An arginine stands out at this site, the only charged residue on an otherwise mostly small or nonpolar stretch of strand. It belongs to a cupin domain-containing protein from Alphaproteobacteria, the target for an 82-residue minibinder. All binding effects here were predicted by evaluating computer-built complexes, so neither structures nor outcomes were measured.

Target sequence: MSNDTKREPRRRPGRGARLAWALAGAVAVAPIPGQPGSAQTAPGTAPQSARPLATAQPVTSERLPNVPGKTITLVRVTIPPGGSSPEHHHAGSVTAFILSGAVRSQITGGPAKVYTAGQSFFEPPGVVHMLSENASTTEPAELLAIFVADDGATLTIPGK

Starting binder: MSLREKLMEKTLEIIARKRADPDAPDKVSFEVDGERFELEFLDVENIPPGAKFPMGAYEFDGTIYWIYLRDDNVYVVRTDAQ

That arginine is the target's R51. In the starting model, the binder's third strand paired with the target's R51 to A56 through backbone hydrogen bonds, and binder E59 formed a salt bridge with R51. The preceding binder loop met the target around L155 and T156, while the fourth strand covered target P86 and H88. Each design below was compared with its parent, the best design up to that point.

## Design 1: E9K+F53L

The predicted consequence of E9K+F53L for complex formation was a loss. Binder F53, in the loop, had rested against target A56, P58 and V75. Leucine kept V75 but traded the other two for F147 and L155 as the pose shifted, so the broad ring may suit this nonpolar patch better. Helix position 9 made no steady contact either way, though its charge reversal could have contributed.

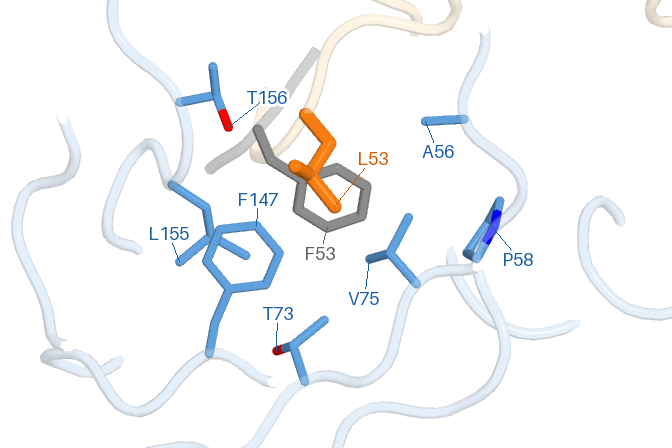
F53L near target A56, P58, V75, F147 and L155, with the old side chain gray, the new one orange and target residues blue. Dashes in these pictures mark polar contacts in a single prediction; the text counts only contacts that most of the models share.

## Design 2: V44F+D72G

The binder was altered by V44F+D72G, and its modelled grip loosened. The phenylalanine at loop position 44 kept valine's contact with target P158 and added T154 and I157. Glycine at 72 gave up a salt bridge to target R10, and the pose moved. The extra contact evidently did not outweigh the costs, whichever edit caused them.

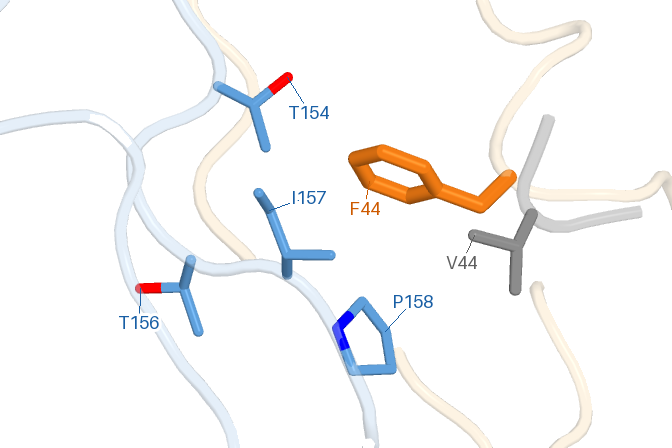
V44F near target T154, I157 and P158, with the old binder laid onto the new pose.

## Design 3: A57M+L69R

When it came to A57M+L69R, predicted binding got better, and this became the parent. Position 57, on the binder's third strand, kept its backbone hydrogen bonds to target L53 and A54. In a shifted pose, methionine also reached target S85 and P86, which alanine had not. A flexible chain filling that space is a plausible explanation, but L69R, on the fourth strand with no steady target contact, was never tested separately.

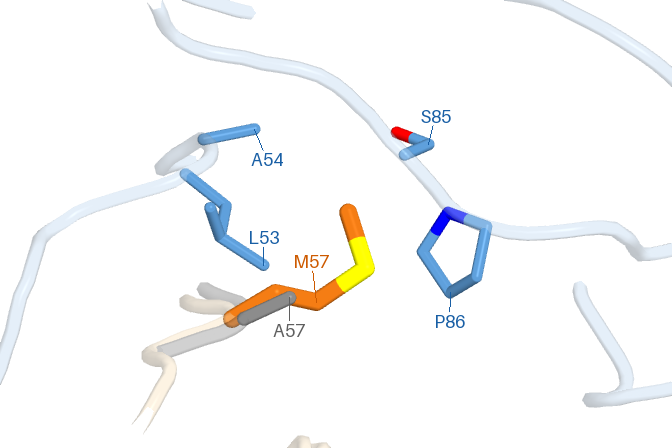
A57M near target L53, A54, S85 and P86, with the old binder laid onto the new pose.

## Design 4: L12F+K52R+E59K

For L12F+K52R+E59K, the computed result was a large loss in binding. No reliable pose emerged. In the parent, helix residue L12 touched target A50, loop residue K52 hydrogen-bonded to target S61, and E59 paired with target R51. Putting a positive lysine opposite that arginine is the obvious suspect, although the three edits cannot be separated.

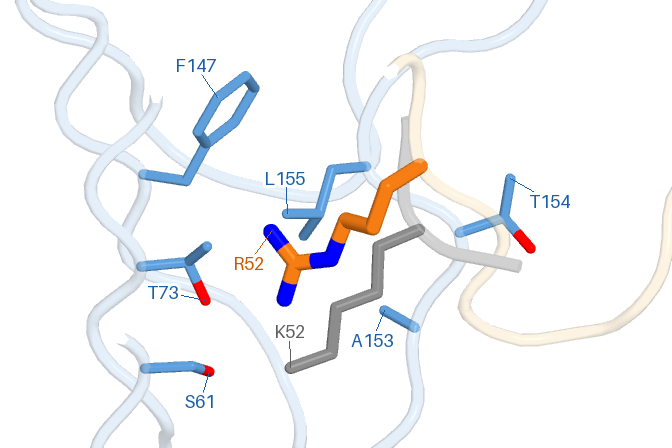
K52R near target S61, T73 and L155, with the variant laid onto the parent's pose.

## Design 5: R19L+K52I

With R19L+K52I, the binder's predicted hold weakened. Isoleucine at 52 kept the backbone bond and side-chain contact with target L155, but lost the hydrogen bonds to S61 and T156. As the pose shifted, binder F53 left target P58 for V77, F147 and T156. A branched nonpolar side chain cannot replace lysine's amine, which may explain the decline. Helix position 19 had no steady contact before or after.

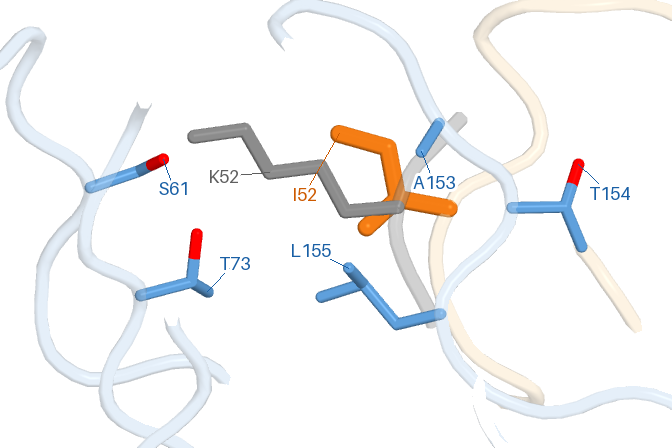
K52I near target S61, T73 and L155.

## Design 6: R4Y+P49T+M57Y

As for R4Y+P49T+M57Y, modelled binding got much worse. Tyrosine at 57 kept the strand pairing but lay against target L53, A54 and P86, losing S85. Tyrosine at helix position 4 still touched target Q57 but lacked arginine's hydrogen bond to the A56 backbone. Loop position 49 only grazed the target either way. The pose shifted and binder F60 left target S49, perhaps because a rigid ring fitted poorly at 57.

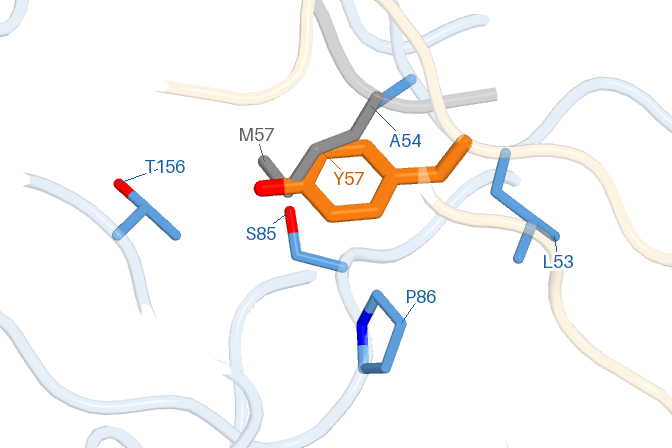
M57Y near target L53, A54, S85 and P86.

## Design 7: E59K+F60E+I64L

The expected effect of E59K+F60E+I64L on complex formation was a heavy loss. The complex could not be placed with confidence. Lysine again replaced the acidic partner of target R51. Meanwhile, a charge replaced the binder ring that had covered target S49 and A50, and I64, which had touched target L53 and P86, changed shape. Any of these could have hurt.

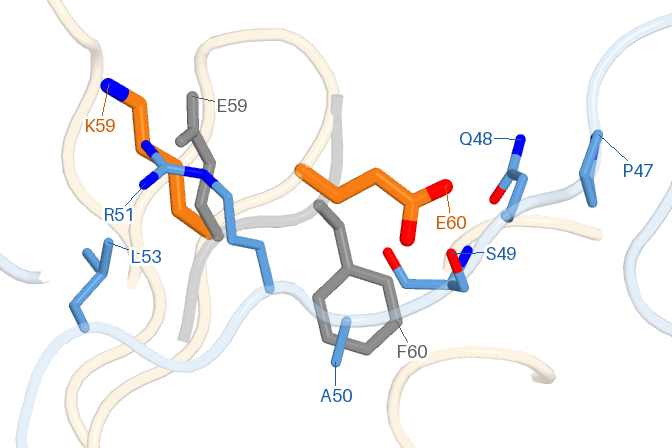
E59K and F60E near target S49, A50, R51 and L53, with the variant laid onto the parent's pose.

## Design 8: K52R+E59A+I64L

Introducing K52R+E59A+I64L loosened the computed grip. Arginine at 52 kept lysine's contacts and added a hydrogen bond to target T73. Alanine at 59 kept the backbone bond to target R51 but lost the salt bridge and side-chain contact with it. Leucine at 64 held target P86 but lost L53, and the pose shifted. A pose survived with K52R and I64L present, which adds to the suspicion on E59K in designs 4 and 7.

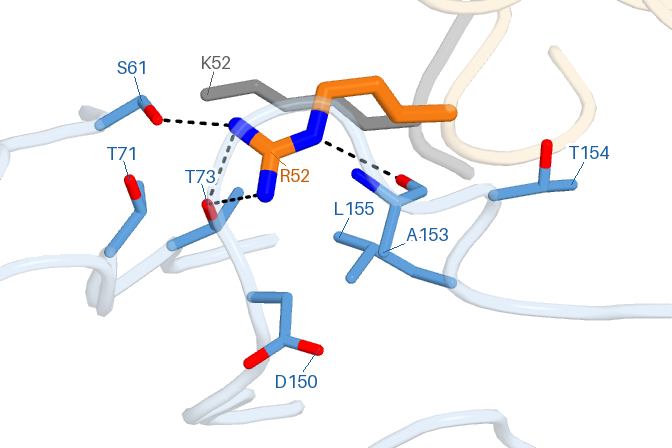
K52R near target S61, T73 and L155.

## Design 9: F53M+M57A

In the case of F53M+M57A, predicted binding fell sharply. Methionine at 53 touched target A56, V75, F147, L155 and T156 but, like the earlier leucine, missed P58. Alanine at 57 lay against target L53 and P86 without reaching S85. The pose shifted, and binder K52 lost its backbone bond to target T156. Undoing A57M probably contributed, as may the loss of the ring.

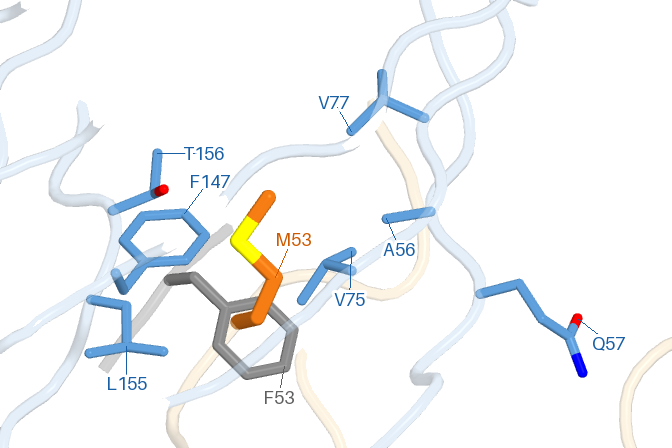
F53M near target A56, V75, F147, L155 and T156.

## Design 10: P49G+Y58E

P49G+Y58E brought a large predicted loss in complex formation. No dependable pose was found. Binder Y58, on the third strand, had covered target A50 and P52, a nonpolar surface ill suited to glutamate. Binder P49 had only brushed target G152 and T154, but glycine may have made its loop too flexible.

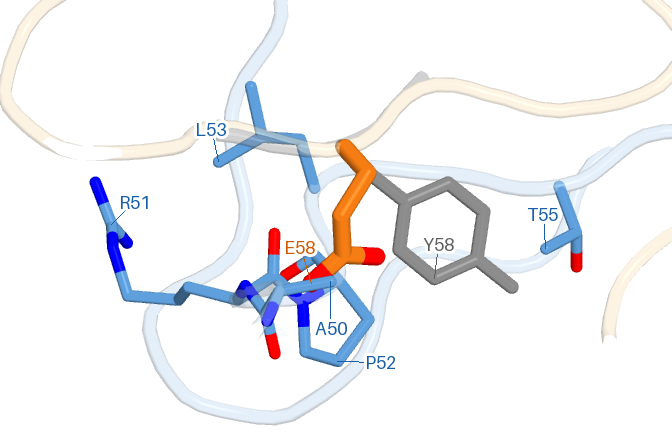
Y58E near target A50, R51 and P52, with the variant laid onto the parent's pose.

## Design 11: M55L+W66K

After M55L+W66K, the modelled grip was far looser. The binder took a different pose, with neither position in steady contact. W66, on the fourth strand, had spanned target P86, H88 and P158, and a thin, charged lysine is a poor substitute for that broad ring. Position 55 also lost its backbone bond to target A56, possibly as a result of the move.

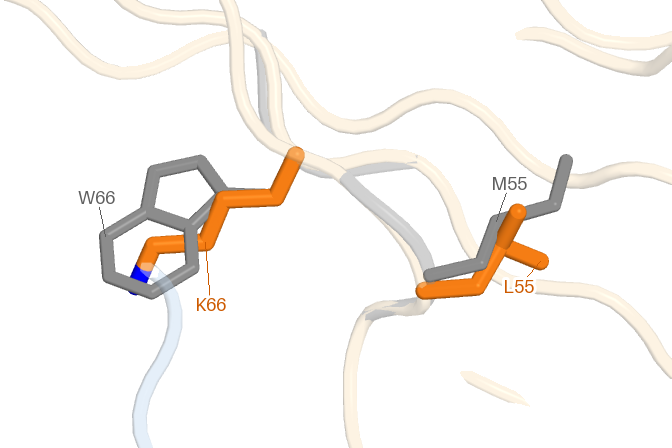
W66K and M55L, with the old binder laid onto the new pose and no target residue close enough to draw.

## Design 12: I14V+M55V+F60M

Turning to I14V+M55V+F60M, predicted binding improved, and this became the parent. Valine at 55 kept the backbone bond to target A56, methionine at 60 kept target A50 but lost S49, and helix position 14 remained without steady contact. Binder R4 switched its hydrogen bond from the target's A56 backbone to Q57. These contacts do not clearly explain the gain, though valine's preference for strands may have helped at 55.

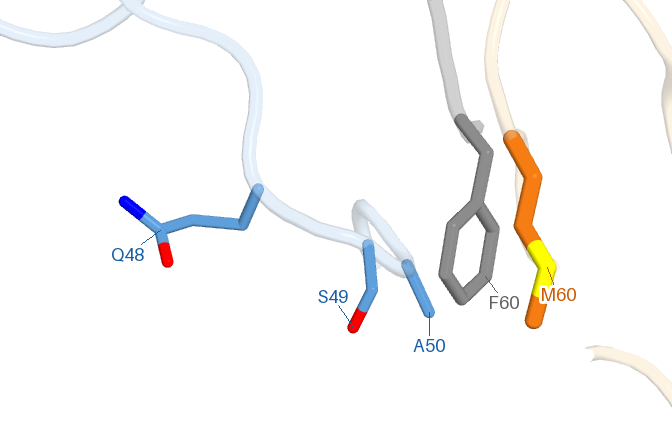
F60M near target Q48, S49 and A50.

## Design 13: P48L+M57L+T79V

The computed consequence of P48L+M57L+T79V was a steep loss in binding. The model yielded no trustworthy pose. Binder P48, in the loop, and T79, on the fifth strand, had only skimmed target T154 and P158 respectively. Branched leucine at 57 may have lacked methionine's reach toward target S85, or removing the proline may have unsettled the loop.

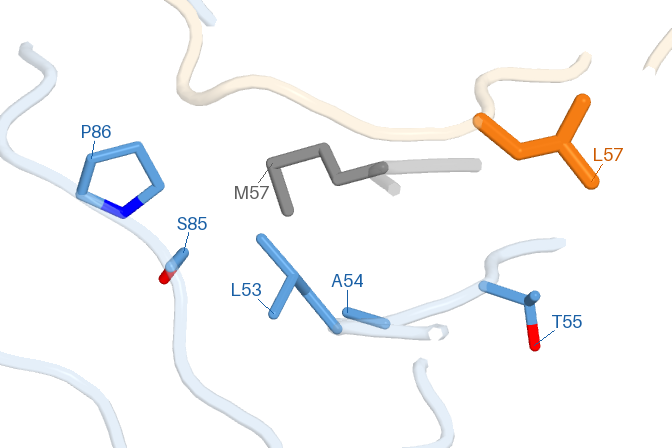
M57L near target L53, A54, S85 and P86, with the variant laid onto the parent's pose.

## Design 14: K52Q+E59W

Changing the binder by K52Q+E59W slackened its predicted grip. Glutamine at 52 kept the backbone bonds to target L155 and T156, but hydrogen-bonded to the A153 backbone instead of S61. Tryptophan at 59 still lay against target R51 and L53 but could not form a salt bridge. The pose shifted, and the result suggests that neutral side chains did not make up for the charged ones.

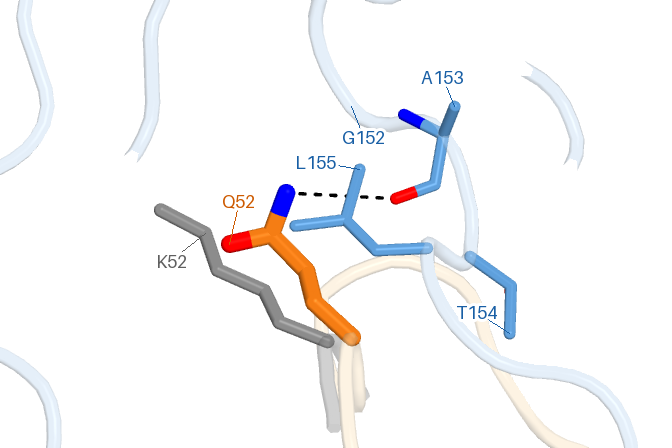
K52Q near target A153, T154 and L155, with the old binder laid onto the new pose.

## Design 15: I47N+E59L

When it came to I47N+E59L, expected binding got much worse. No pose could be assigned reliably. Leucine at 59 removed the charge that had paired with target R51. Binder I47 had made only marginal contact with target T154 and P158, but polar asparagine might have disturbed the loop's own packing.

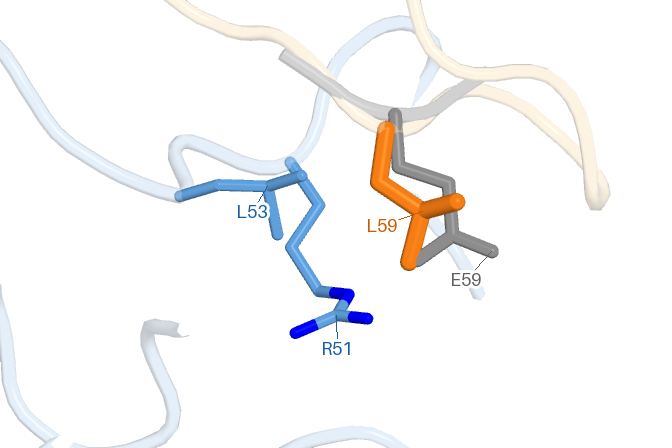
E59L near target R51 and L53, with the variant laid onto the parent's pose.

## Design 16: R4S+G50M+M57W

For R4S+G50M+M57W, the predicted effect on complex formation was a large loss. Serine at 4 no longer reached target Q57, and methionine at loop position 50 lost glycine's backbone bond to target G152. Tryptophan at 57 spread over target L53 to A56 and P86 but left S85, while binder Y58 lost target A50. New contacts from binder I47, P48 and T79 to target T154 or P158 did not compensate.

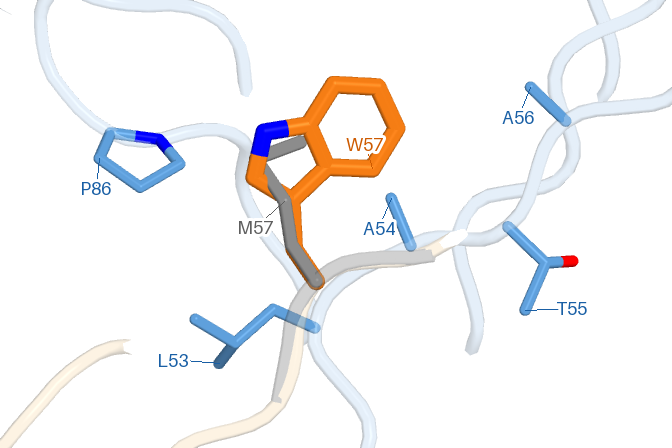
M57W near target L53, A54, T55, A56 and P86, with the old binder laid onto the new pose.

## What the predictions favor

The best overall was design 12, carrying I14V+M55V+A57M+F60M+L69R. Its predicted binding was far better than the starting binder's, with a confidently modelled interface.

Final binder: MSLREKLMEKTLEVIARKRADPDAPDKVSFEVDGERFELEFLDVENIPPGAKFPVGMYEMDGTIYWIYRRDDNVYVVRTDAQ

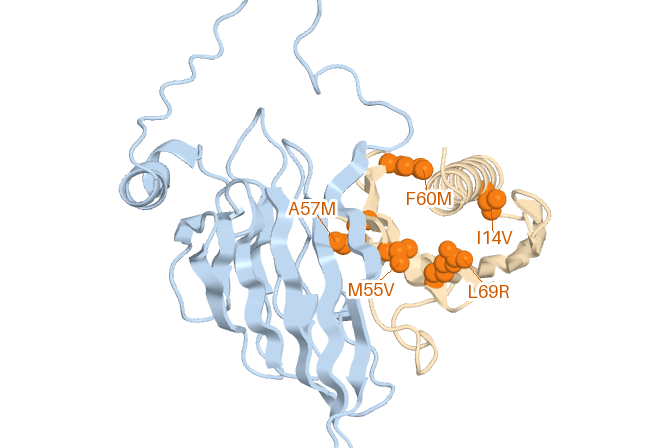
The whole final complex, with the target pale blue, the binder pale orange and the side chains that differ from the start as orange spheres.

Every design combined edits, so the preferences at single positions remain inferences. The predictions favor a binder strand paired with target R51 to A56, carrying glutamate at 59 opposite R51 and a slender, flexible methionine at 57 reaching S85. Every design that replaced E59, or swapped M57 for something smaller, branched or aromatic, scored worse. On the same strand, valine at 55 and nonpolar methionine at 60 suited the best model.

Around that strand, the models favor binder aromatics on the target's proline-containing patches: F53 on P58 and V75, Y58 on A50 and P52, and W66 on P86, H88 and P158. Binder I64 adds nonpolar contact with target L53. The polar links worth keeping are binder K52 to target S61, R4 to Q57, and the backbone of G50 to G152.

The predictions argue against a positive charge facing target R51, charges at binder positions 58, 60 or 66, and loss of the loop prolines. They also argue against bulk added just to touch more surface, since designs with larger side chains repeatedly gained contacts while their predicted binding fell.